# Variants of a minibinder against a type I restriction modification specificity protein

The target was a type I restriction modification DNA specificity domain-containing protein.

Target sequence: MNTYLSDYVDIQGGHPFRGSIPADPQGNAYALQIRDASPEGIADWAALTRTSLDAYKNIVWLRPGDIVFAARGQNNYALCLDEVPVPAVCSQYFFLLRVKSSALLPGFLAWQMNRQPAQRYFAKHAEGSDQIGIRRGVLEALPIAVPSIEQQQRIADLDKAAHEERKTLQALIHNRELQLDALAFALHNHSTR

Starting binder sequence: SESELELEKEAVKVYRKYYRLLKKLLREEGKEDLIEKEKKILRKRYKNVIENPELFEEIFEED

All structures and binding outcomes described here were predicted by computation, and none was measured.

## Variant 1: L22R/I50W

The double replacement L22R/I50W was expected to reduce affinity, so the starting design remained the incumbent. Leu22, in binder helix 1, had rested against target Leu158, while the binder's loop residue Ile50 had only grazed target Leu172. The variant could not be placed reliably on the target. A charged arginine may have been a poor partner for Leu158, but its effect could not be separated from that of the bulky tryptophan.

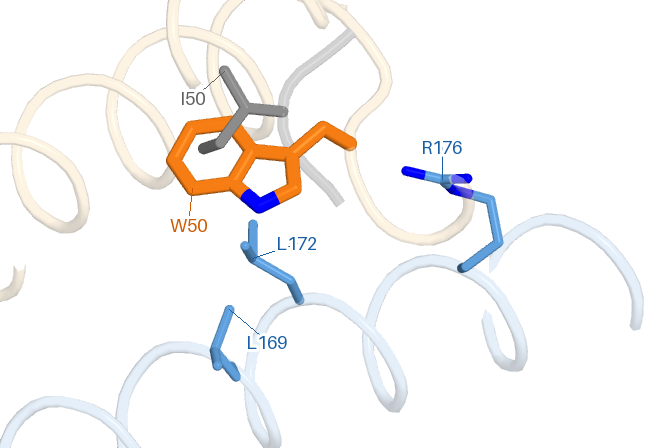
I50W near target Leu169, Leu172 and Arg176, with the old side chain in gray, the new one in orange and target residues in blue. Dashes in these pictures mark polar contacts in a single prediction; the description keeps to bonds found in a majority of the models.

## Variant 2: V14Q

V14Q, in helix 1, lowered predicted affinity and was dropped. Binder Val14 had lain against target Glu164 and Glu165, and with glutamine no dependable bound arrangement emerged. Although both neighbours are acidic, their side chains have nonpolar stems, which a compact valine may have covered better than a flexible, polar glutamine.

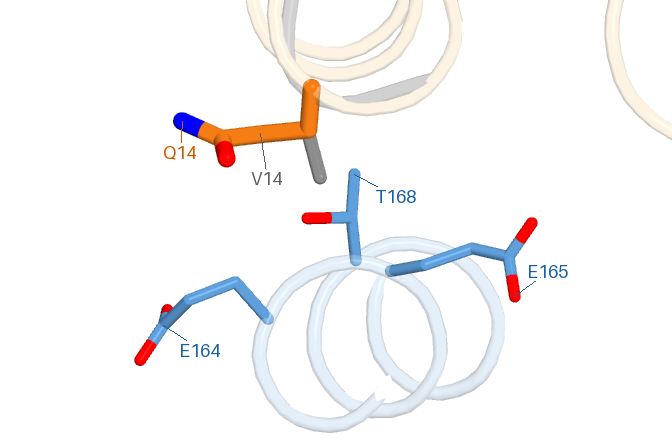
V14Q beside target Glu164, Glu165 and Thr168.

## Variant 3: N48I

With N48I in helix 2, affinity was expected to fall, and the incumbent stood. Binder Asn48 had formed a hydrogen bond to target Arg176 through its backbone, which isoleucine could in principle also do. The variant's binding mode was uncertain, and the contacts did not explain the loss.

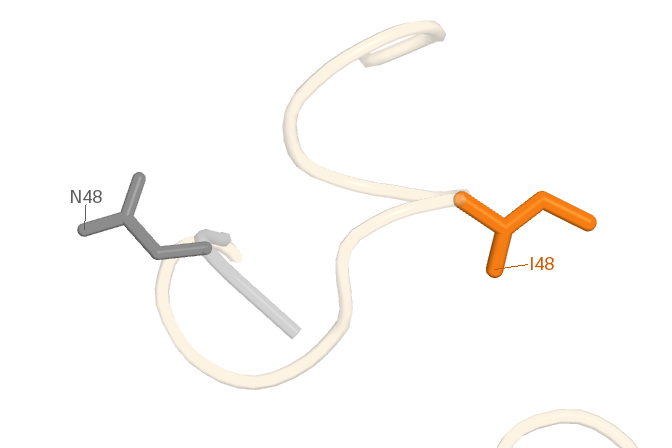
N48I, with the variant superimposed on the earlier design's pose and no target residue near enough to draw.

## Variant 4: E8Q/E51T

E8Q/E51T was expected to enhance affinity and became the incumbent. In binder helix 1, Gln8 kept the glancing contact that Glu8 had made with target Leu172 and also brushed target Arg176. In the loop, Thr51 gave up the salt bridge from Glu51 to Arg176, leaving only slight contact. Elsewhere, binder Glu4 gained a hydrogen bond to target Asn175. Removing two negative charges from an acidic binder may have eased internal repulsion, though neither replacement was tested alone.

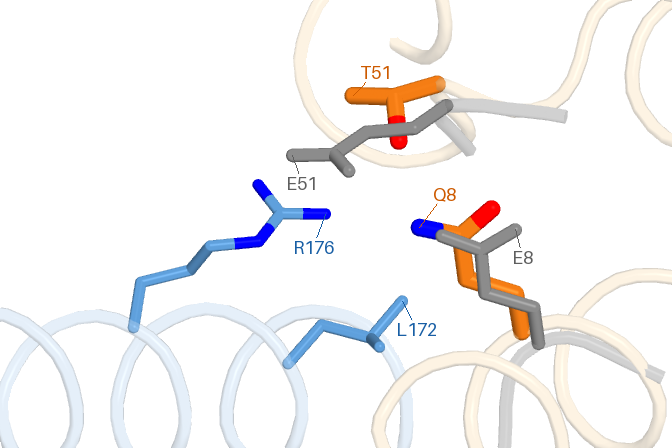
E51T and E8Q with target Leu172 and Arg176.

## Variant 5: L21F

The helix 1 replacement L21F was predicted to weaken binding and was not retained. Binder Leu21 had sat against target Asp157 and Leu158; phenylalanine kept both partners and also reached target Ala161. The wider contact thus brought no benefit, perhaps because a flat, rigid ring fitted this surface less well than a branched aliphatic chain.

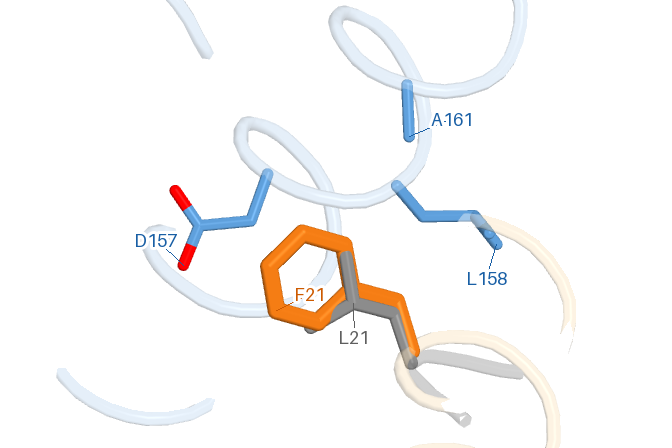
L21F against target Asp157, Leu158 and Ala161.

## Variant 6: V49W

V49W, in helix 2, left expected affinity essentially unchanged, and valine was kept. Binder Val49 had contacted target Leu169 and Leu172, with a backbone hydrogen bond to target Arg176. Tryptophan covered both leucines and extended to target Ile173 and Arg176, but the backbone bond was absent, as was the salt bridge from binder Glu4 to Arg176. The added nonpolar contact and the polar losses may have cancelled.

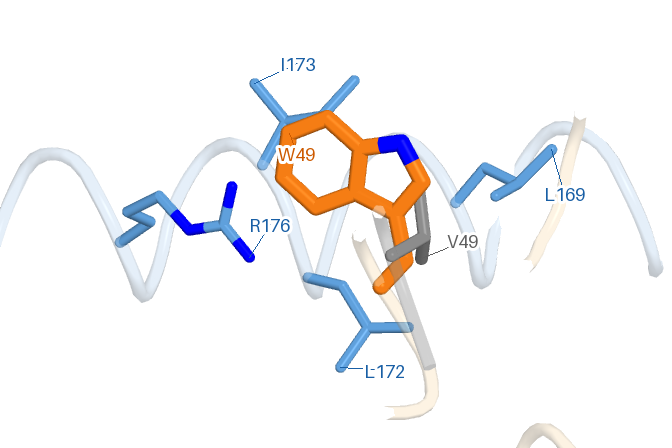
V49W among target Leu169, Leu172, Ile173 and Arg176.

## Variant 7: L22M/E29D

Two helix 1 replacements, L22M/E29D, were together expected to reduce affinity and were discarded. Binder Met22 only skimmed target Leu158, against which leucine had been well seated. Asp29, one methylene shorter than glutamate, lost the hydrogen bond to target Gln151 and found no lasting partner. Either loss could have outweighed a new contact between binder Ala11 and target Thr168.

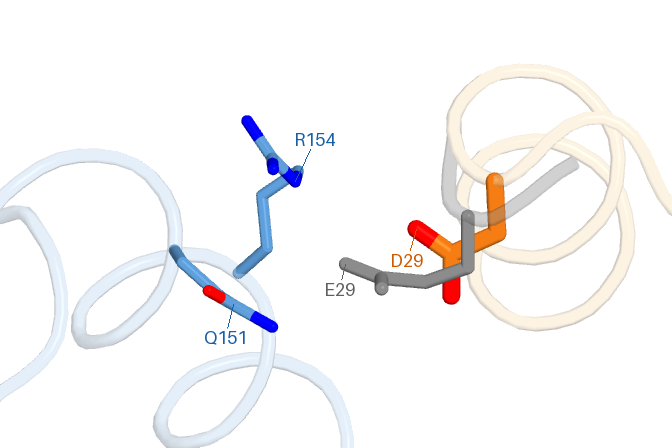
E29D with target Gln151 and Arg154.

## Variant 8: N48I

N48I, this time made on the E8Q/E51T background, was expected to enhance affinity and was carried forward. Binder Ile48 preserved the backbone hydrogen bond from helix 2 to target Arg176, while that arginine lost its salt bridge with binder Glu4 and its bond to the backbone of binder Val49. These contacts did not account for the gain. The opposite outcome in variant 3 suggested that the value of this replacement depended on the surrounding sequence.

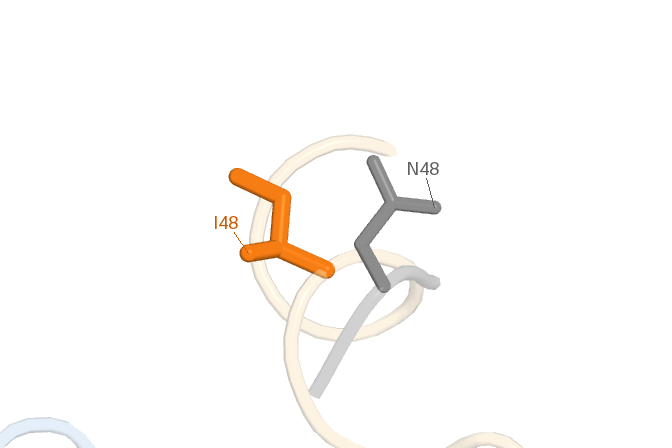
N48I, with no target residue close enough to be shown.

## Variant 9: R45K

For R45K, in helix 2, the prediction was a large drop in affinity, and arginine stayed. Like binder Arg45, lysine formed a salt bridge with target Glu165 and lay against target Leu169. Binder Glu4 and Val49 regained their interactions with target Arg176, whereas binder Lys24 came close to the similarly charged target Arg154. That repulsion may have contributed, and arginine's broad guanidinium group may have held Glu165 better, but the contacts alone did not explain so large a loss.

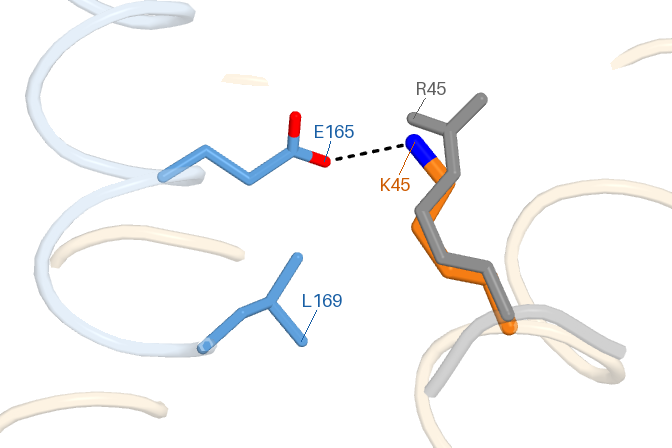
R45K next to target Glu165 and Leu169.

## Variant 10: E28S

E28S raised predicted affinity, giving a new incumbent. Late in binder helix 1, Glu28 had formed a salt bridge with target Arg154. Serine gave up the charge pair but still touched Arg154 and added a hydrogen bond to target Gln151, while binder Leu25 came to rest on target Ile155. Exposed salt bridges often contribute little because water competes for both charges, so the new polar and hydrophobic contacts were plausibly worth more.

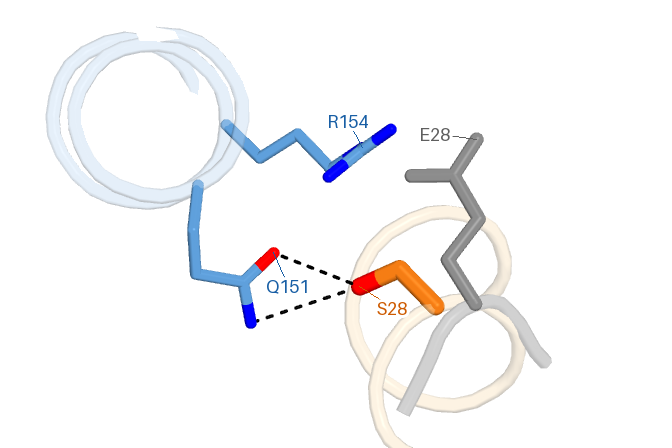
E28S alongside target Gln151 and Arg154.

## Variant 11: Y18L/I48T

Y18L/I48T was expected to reduce affinity sharply and was rejected. From binder helix 1, Tyr18 had spanned target Leu158, Ala161, Ala162 and Glu165, while Ile48 in helix 2 had bonded to target Arg176 through its backbone. No trustworthy model of the complex was obtained. The small target alanines probably left room for an aromatic ring that leucine could not fill, although Thr48 may have shared responsibility.

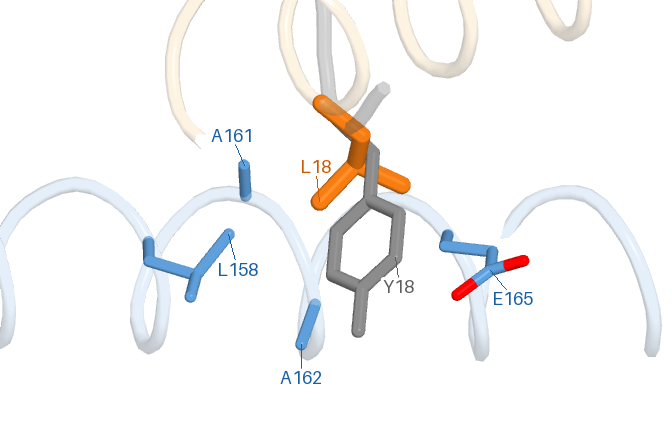
Y18L with target Leu158, Ala161, Ala162 and Glu165.

## Variant 12: L21R/K24L

Combining L21R/K24L in helix 1 gave much weaker predicted binding, and the incumbent was unchanged. Binder Arg21 still met target Asp157 and Leu158, but Leu24 made only marginal contact with target Arg154, along which Lys24 had lain. Arginine gained no salt bridge with Asp157, so its charge may have been poorly accommodated beside Leu158. The share of each replacement remained unresolved.

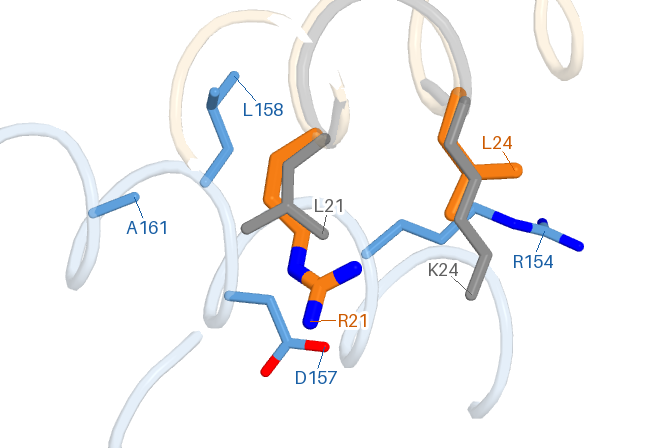
L21R and K24L near target Arg154, Asp157, Leu158 and Ala161.

## Variant 13: Y15S

The single replacement Y15S, in helix 1, was expected to reduce affinity greatly and was not adopted. Binder Tyr15 had covered target Glu165, Thr168 and Leu169, with hydrogen bonds to Thr168 and the Leu169 backbone. Serine offered only a hydrogen bond to Glu165. Binder Arg45 also lost its hold on Glu165 and Leu169, and binder Lys24 parted from target Arg154. New contacts from binder Glu4, Gln8 and Glu10 to target Arg176, Leu172 and Thr168, respectively, did not compensate. The ring appeared both to cover the target and to position Arg45.

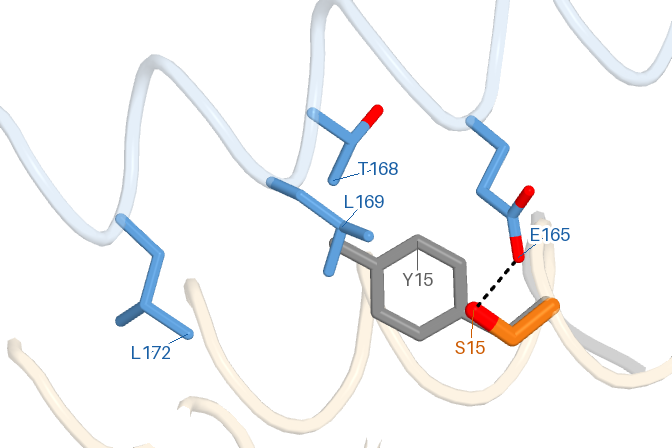
Y15S facing target Glu165, Thr168, Leu169 and Leu172.

## Variant 14: Y15P/I48N

With Y15P/I48N, expected affinity fell steeply, and neither replacement was kept. The variant had no well-defined position on the target. Proline removed the binder ring that had covered target Glu165, Thr168 and Leu169 and, lacking a backbone amide hydrogen, probably disturbed helix 1. The return to Asn48 in helix 2 also undid an earlier favourable replacement and may have added to the loss.

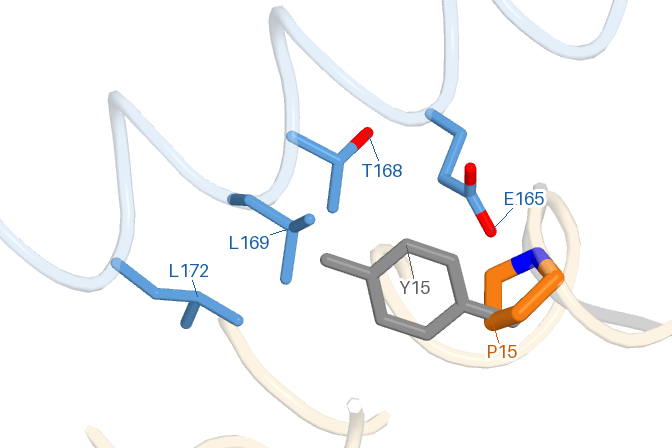
Y15P with target Glu165, Thr168, Leu169 and Leu172.

## Variant 15: E4I/Y18Q

The helix 1 pair E4I/Y18Q was predicted to cost a great deal of affinity and was set aside. Its bound structure could not be modelled with confidence. Isoleucine could not reproduce the hydrogen bond from binder Glu4 to target Asn175, and glutamine lacked the broad face that Tyr18 had presented to target Leu158, Ala161, Ala162 and Glu165. Together with variant 11, this pointed to a need for Tyr18, although neither variant isolated it.

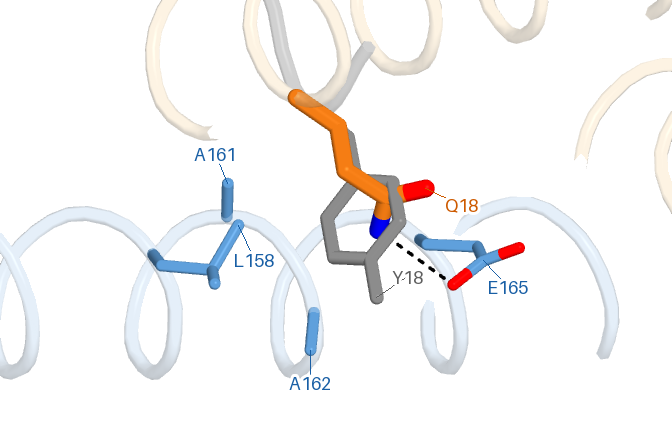
Y18Q beside target Leu158, Ala161, Ala162 and Glu165.

## Variant 16: L7M/K24E

L7M/K24E, also in helix 1, was expected to enhance affinity and took over as the incumbent. Binder Met7 retained leucine's contacts with target Leu172 and Asn175 and extended to target Ala171. Binder Glu24 touched target Arg154 more lightly than lysine had and formed no salt bridge. The gain may have come from methionine's longer reach, from removing a positive charge near Arg154, or from both.

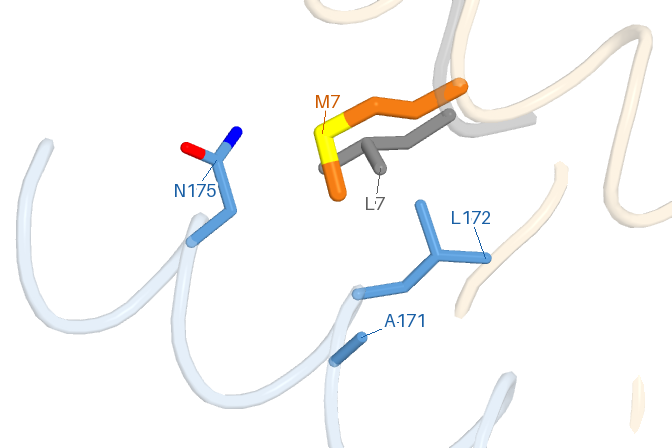
L7M against target Ala171, Leu172 and Asn175.

## Variant 17: S28W

S28W made no appreciable difference to predicted affinity, so serine remained in helix 1. Binder Trp28 exchanged the hydrogen bond to target Gln151 for surface contact with target Glu150, Gln151 and Arg154. Size seemed to matter little here: serine and tryptophan, unlike the original glutamate, were both neutral and both engaged Gln151.

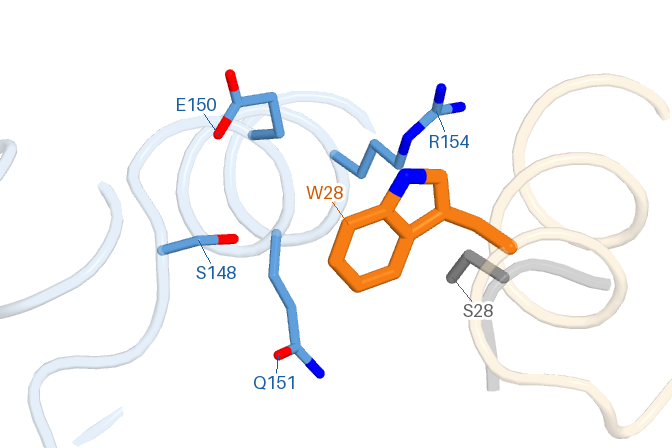
S28W with target Ser148, Glu150, Gln151 and Arg154.

## Final design: L7M/E8Q/K24E/E28S/N48I/E51T

Variant 16 was the best overall, and its accumulated replacements were expected to enhance affinity greatly over the starting design. Its interface was modelled with confidence.

Final binder sequence: SESELEMQKEAVKVYRKYYRLLKELLRSEGKEDLIEKEKKILRKRYKIVITNPELFEEIFEED

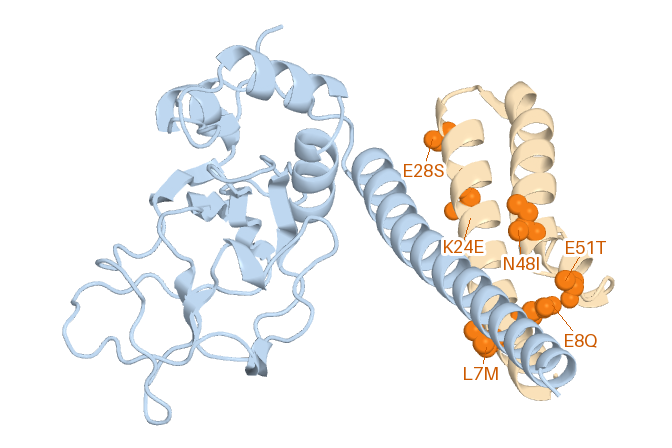
The whole final complex, with the target in pale blue, the binder in pale orange and side chains that differ from the start as orange spheres.

## What the predictions favoured

The predictions favoured a binder that laid two helices along the target's helical surface from Gln151 to Gln179. At the centre, binder Tyr15 and Arg45 engaged target Glu165 and Leu169, and exchanging them for serine and lysine, respectively, was very costly in each case. Binder Tyr46 shared that patch but was never varied. An aromatic ring at binder position 18 also appeared important for covering target Ala161 and Ala162.

Around this core, aliphatic binder residues were preferred: valine at 14 and leucines at 21 and 22, the last two against target Leu158. Binder position 49 accepted valine or tryptophan over target Leu169 and Leu172. Near target Gln151 and Arg154, a neutral residue was favoured at binder position 28, with Glu29 long enough to bond to Gln151. Binder Met7 with Glu24, and Gln8 with Thr51, were supported only as pairs, and Ile48 helped only once the latter pair was present.

The predictions argued against shrinking the central tyrosines, placing proline in helix 1, or putting polar or charged groups at the aliphatic positions. Even conservative exchanges were risky at the core, and neither an extra contact nor a peripheral salt bridge was a dependable sign of higher predicted affinity.